Shaping a minibinder against a thiol:disulfide interchange protein

A methionine sits in a loop of the target, preceded by a proline and an isoleucine and followed by two alanines. This nonpolar stretch offers a partner both greasy surface and backbone groups for hydrogen bonding. The target is a thiol:disulfide interchange protein from Oxalobacteraceae, and the binder is a helical miniprotein of 63 residues.

Target sequence: MFIKLSLPAALLGLALGGSVHAATPATPAKPLKPYADVEKAVAPLLGNVPIEKISPSKFGTLLEVVTPRGLIYTDKTGSFVLFDVTAIDTRTQENLTEQRNNELGKFEFADLPLKDAIKTVRGDGSRVIATFEDPNCGYCRKLIGELKKVDNLTVYTFLVPIMAADSAVKSAAILCSPDPAKTWVSHMTDNSPLPAATDCATPLERNAALYHKLRLNGTPAILFQSNTRTPGYIPAERIEARLAGGK

Starting binder: MSLEERFERFLRRHPELFEIVRRFFRENPDFFRGFSGFFDDDDDEDELIRRYMYRIWFRYFPD

All structures here are predictions, and every verdict on binding is computed from them rather than measured.

The methionine is the target's M163, in the loop from P161 to A165. The binder's first, third and fourth helices gather around this loop, while its C-terminal end reaches the target's R69 and F83. Each variant is built on the current lead, the best design so far, and compared with it.

The first variant combines R51M and P62E. The binder's R51, in helix 4, lies against the target's A164, and P62, in the tail, rests on the target's R69. Predicted binding is weaker, and the starting design remains the lead. No reliable pose emerges, so neither replacement can be singled out, although together they make the binder more negative.

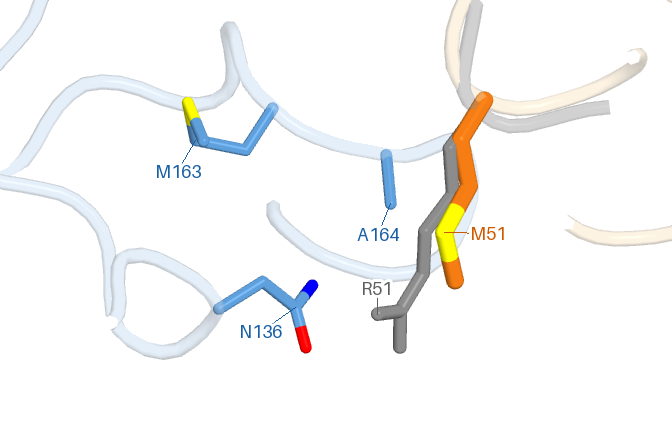
R51M near the target's N136, M163 and A164, with the old side chain in gray, the new one in orange and target residues in blue. Throughout, dashed lines are the polar contacts of just the one model drawn; the text counts only contacts that most of the models share.

L3M replaces a leucine in helix 1 that touches the target's P161. Predicted binding is about the same, and the leucine stays. The methionine reaches the target's A168 instead, and the binder's R6 gains a salt bridge to the target's E205. A flexible chain of similar size seems to trade one nonpolar contact for another.

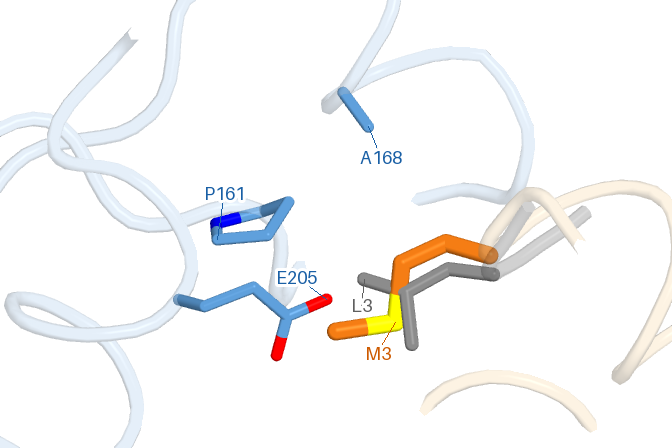
L3M with the target's P161, A168 and E205.

Y54F removes the hydroxyl from a helix 4 tyrosine that lies along the target's I162 to A165 and hydrogen bonds to the backbone of P161. The result is far weaker predicted binding, and the variant is dropped. It has no dependable pose to inspect, but since only the hydroxyl differs, that hydrogen bond probably helps fix the ring on the loop.

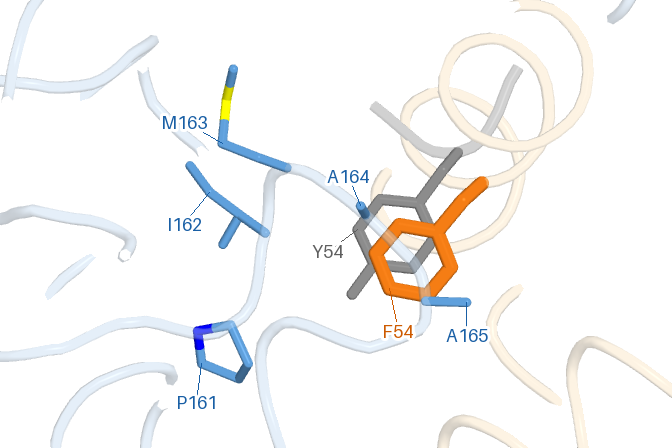
Y54F beside the target's loop from P161 to A165.

F31S shrinks a helix 3 phenylalanine that only grazes the target's K4 and L5. This leaves predicted binding essentially unchanged and is not adopted. The serine makes no lasting contact, which suggests that the ring contributes little to the interface.

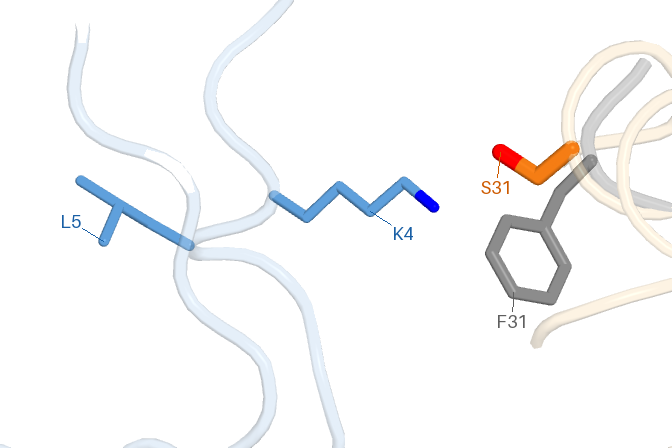
F31S near the target's K4 and L5.

F39Y adds a hydroxyl to another helix 3 phenylalanine, one that leans on the target's M163. Predicted binding is stronger, and this variant becomes the current lead. The tyrosine keeps that contact, adds one with the target's N136 and hydrogen bonds to the backbone of M163, while its own backbone bonds to the target's R141. The likely benefit is that a single side chain now engages both the greasy and the polar parts of the methionine.

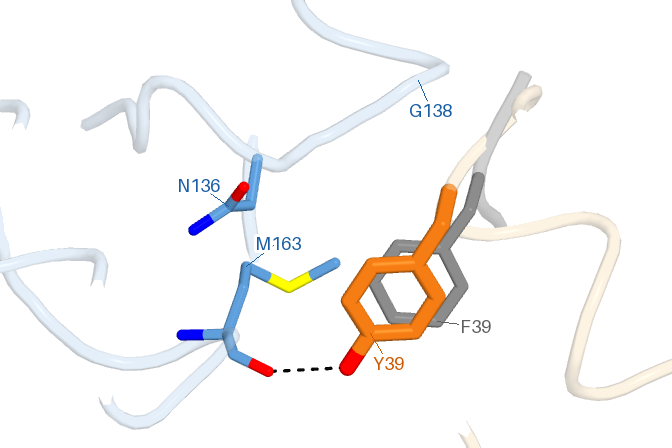
F39Y with the target's N136, G138 and M163.

F31I puts a branched aliphatic side chain at a position that has no persistent target contact in the current lead. There is no real change in predicted binding, so F31 is retained. Isoleucine, like serine, finds nothing to hold, and new contacts between other binder residues and the target's A15 and L16 bring no evident gain.

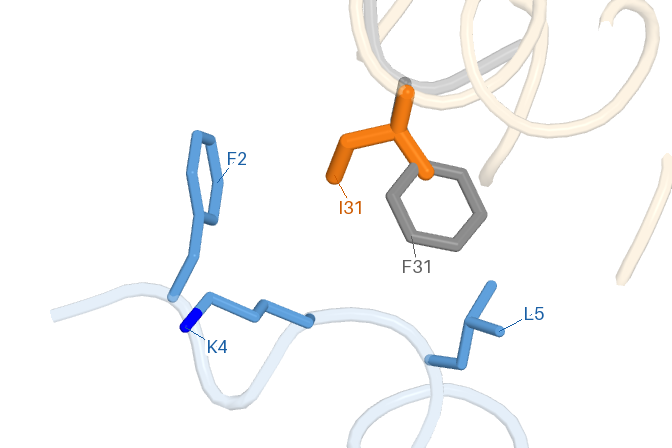
F31I near the target's F2, K4 and L5.

L3F places an aromatic ring where the binder's leucine meets the target's P161. The variant shows stronger predicted binding and takes over as lead, carrying Y39 with it. The ring spans the target's P161, A168, L204, E205 and A208. The pose shifts, with the binder's R6 pairing with E205 and its F58 reaching A208. Methionine at position 3 also brought those last contacts without a gain, so the ring's broader coverage of this mostly nonpolar patch is the likelier explanation.

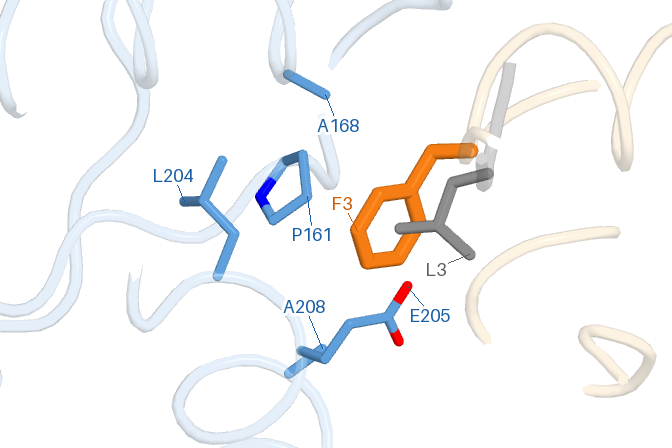
L3F among the target's P161, A168, L204, E205 and A208.

Y54D substitutes a short acid for the tyrosine that covers the target's P161 to A165 and bonds to the P161 backbone. Predicted binding becomes much weaker, and the lead stands. The variant cannot be placed with confidence. Aspartate presumably fits poorly because it lacks the ring, cannot donate a hydrogen bond when ionized, and brings charge to a nonpolar surface.

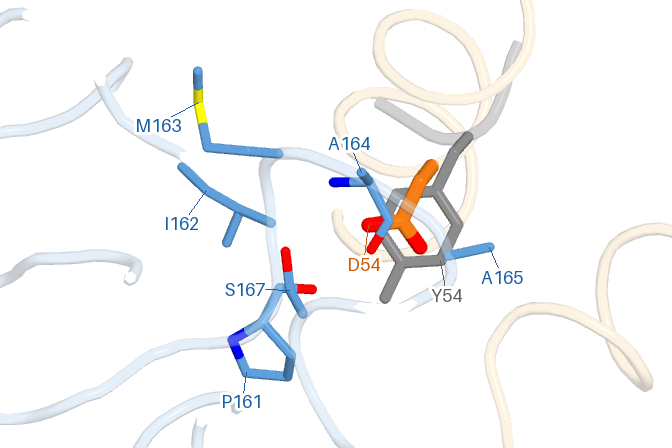
Y54D, laid onto the earlier design's pose, with the target's P161 to A165 and S167.

R55M and P62M come together. The binder's R55, in helix 4, lies on the target's M163, and P62 touches the target's R69. With both in place predicted binding is stronger, and the pair joins F3 and Y39 in the current lead. M55 keeps the contact with M163, while M62 rests on the target's H212 and hydrogen bonds through its backbone to R69. An uncharged chain may suit M163 better, and removing proline frees a backbone NH and loosens the tail. Either replacement, or both, could account for the gain.

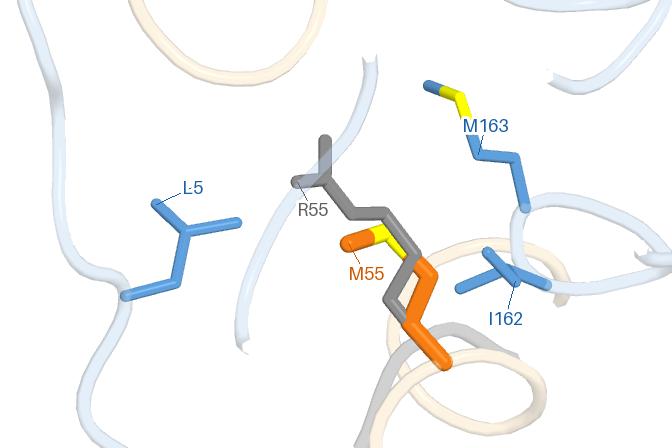
R55M with the target's L5, I162 and M163.

F3W and H14Y enlarge two binder rings. F3 covers the target's patch of P161, A168, L204, E205 and A208, whereas H14, in a loop, has no regular partner. Predicted binding holds roughly level, and neither is kept. Tryptophan touches the same residues as phenylalanine, and Y14 meets the target's L16 and bonds to the backbone of L45. The patch seems to accept a larger ring without rewarding it, though the pairing could hide opposing effects.

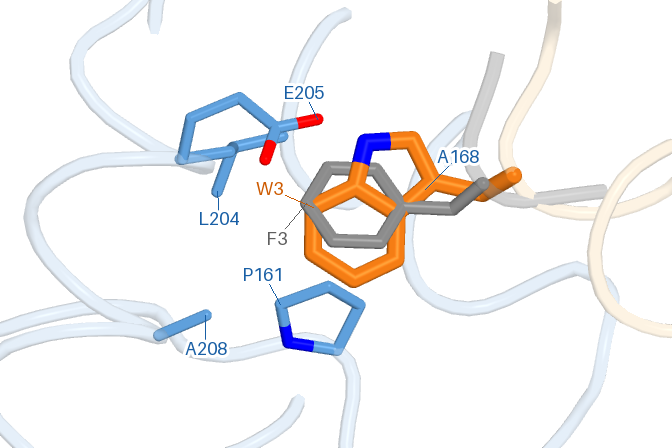
F3W against the target's P161, A168, L204, E205 and A208.

Y54W is paired with M62Q, altering the tyrosine on the target's P161 to A165 loop and the methionine that contacts its R69 and H212. The pair gives weaker predicted binding and is set aside. W54 hydrogen bonds to the backbone of the target's P161, I162 and A164, and Q62 bonds to H212. However, the binder's F3 loses A168, and its E4 and F7 lose A165. The bulkier ring may nudge helix 1 away, but the glutamine could share the blame. Added hydrogen bonds do not guarantee a better interface.

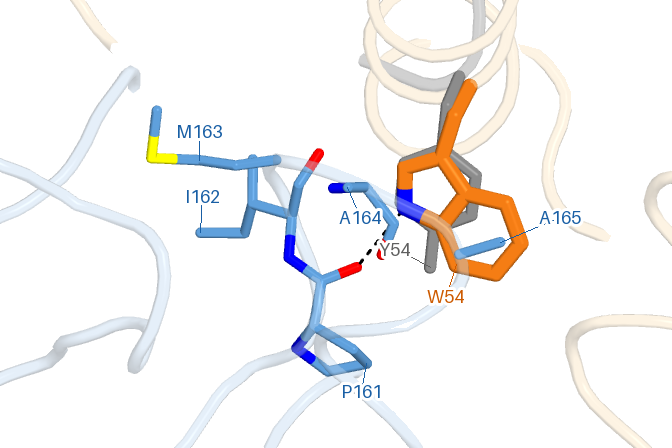
Y54W along the target's P161, I162, M163, A164 and A165.

F3A and D63E change both ends of the binder. F3 fills the patch between the target's P161 and A208, and the terminal D63 hydrogen bonds to the target's N48. Much weaker predicted binding follows, so both are discarded. Neither new residue keeps a stable contact, and the binder also loses interactions with the target's H212 and D84. Stripping away the ring is a plausible cause, given the earlier gain from L3F, but its effect is not separated from that of D63E.

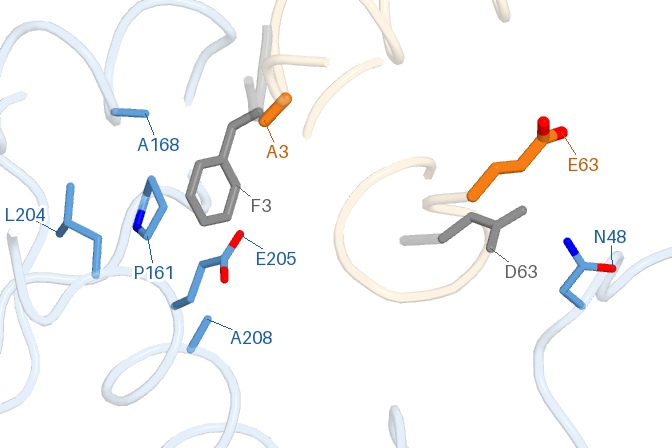
F3A and D63E with the target's N48, P161, A168, L204, E205 and A208.

H14N exchanges the binder's loop histidine, which has no consistent target contact, for a smaller amide. Predicted binding scarcely moves, and H14 stays. The asparagine is equally unengaged, as expected for a position outside the main interface.

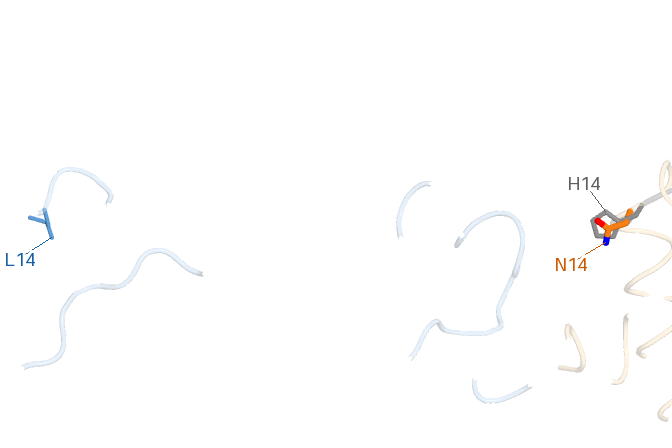
H14N near the target's L14.

Y54N offers a neutral hydrogen bond donor in place of the tyrosine that lines the target's loop and bonds to P161. Here predicted binding is weaker, and the tyrosine is kept. Asparagine bonds to the backbone of the target's I162 instead and otherwise touches only A164. It appears too short to reproduce the tyrosine's coverage.

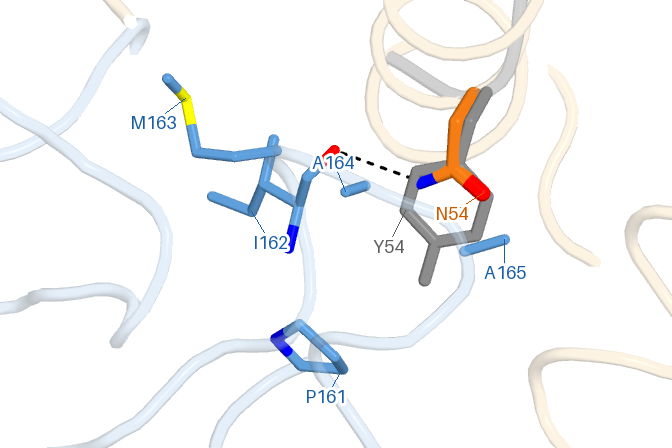
Y54N beside the target's loop from P161 to A165.

Y54F is now made in the current lead, again removing the hydroxyl that bonds to the backbone of the target's P161. Predicted binding is weaker, by a smaller margin than in the starting design, and the lead is unchanged. This time there is a pose, in which the ring still touches the target's P161, I162, A164 and A165 but lacks the hydrogen bond and the M163 contact. The improved interface may cushion the loss, yet a ring alone seems insufficient.

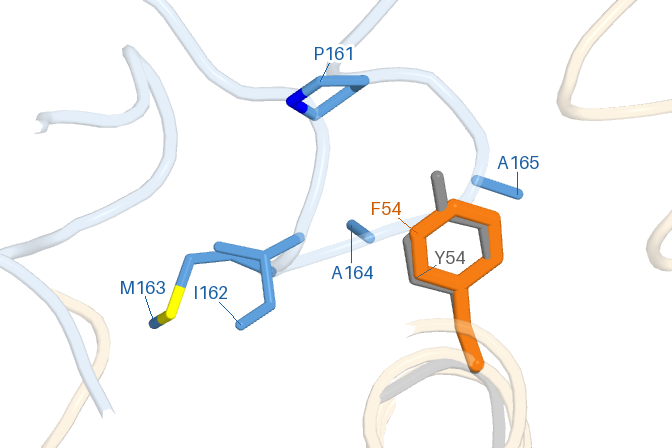
Y54F in the current lead, with the target's P161 to A165.

F35N puts a small polar residue in place of a helix 3 phenylalanine with no sustained target contact. The variant has far weaker predicted binding and is rejected. N35 touches the target's L5, but the pose shifts, and the binder loses the F7 contact with A165 and the hydrogen bonds from F38 to G138 and from Y39 to M163. The direct contacts of F35 do not explain this. It may support the binder's own fold and so position its neighbors.

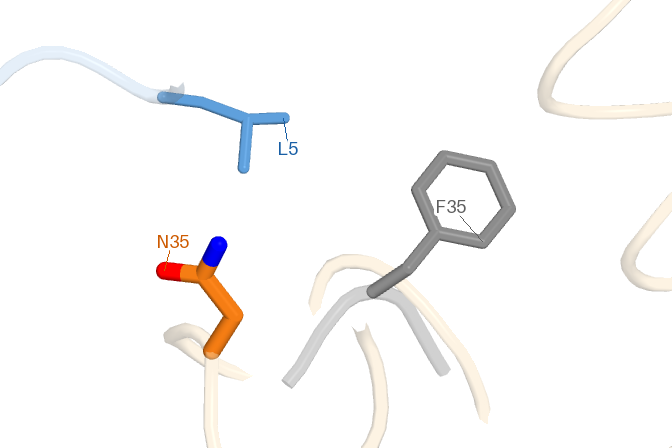
F35N near the target's L5, with the old binder laid onto the new pose.

The best design overall carries L3F, F39Y, R55M and P62M. Its modelled interface is confident, and its predicted binding is far stronger than that of the starting design.

Final binder: MSFEERFERFLRRHPELFEIVRRFFRENPDFFRGFSGFYDDDDDEDELIRRYMYMIWFRYFMD

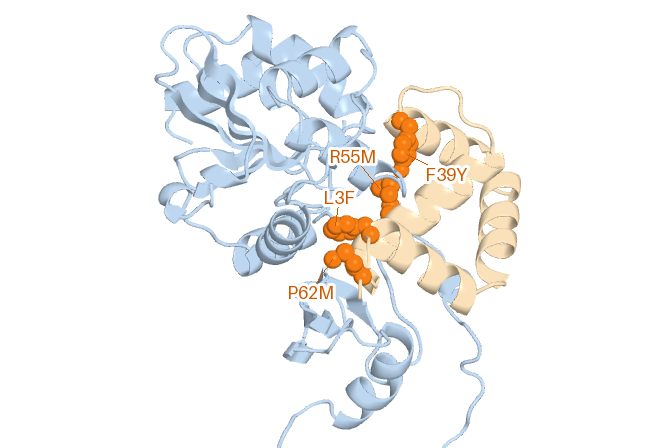
The whole final complex, with the target in pale blue, the binder in pale orange and the side chains that differ from the start as orange spheres.

The predictions favor a binder that covers the target's P161 to A165 loop with nonpolar surface while hydrogen bonding to its backbone. Tyrosine does both at binder positions 39 and 54, and every design that replaces Y54 has weaker predicted binding. Position 3 favors an aromatic ring across the target's P161, A168, L204 and A208, with phenylalanine sufficient. Methionines at 55 and 62 are favored as a pair, beside the target's M163 and H212.

Around these, the binder's F38 meets the target's G138 and Y139, F58 lies between P161 and H212, and Y60 and F61 cover F83. Its R6 and R59 form salt bridges with the target's E205 and D84, though none of these supporting residues is varied. Binder positions 14 and 31 tolerate the replacements tried. The predictions argue against a short or charged side chain at 54, removing either tyrosine's hydroxyl, shrinking position 3, and making F35 small and polar merely because it does not touch the target.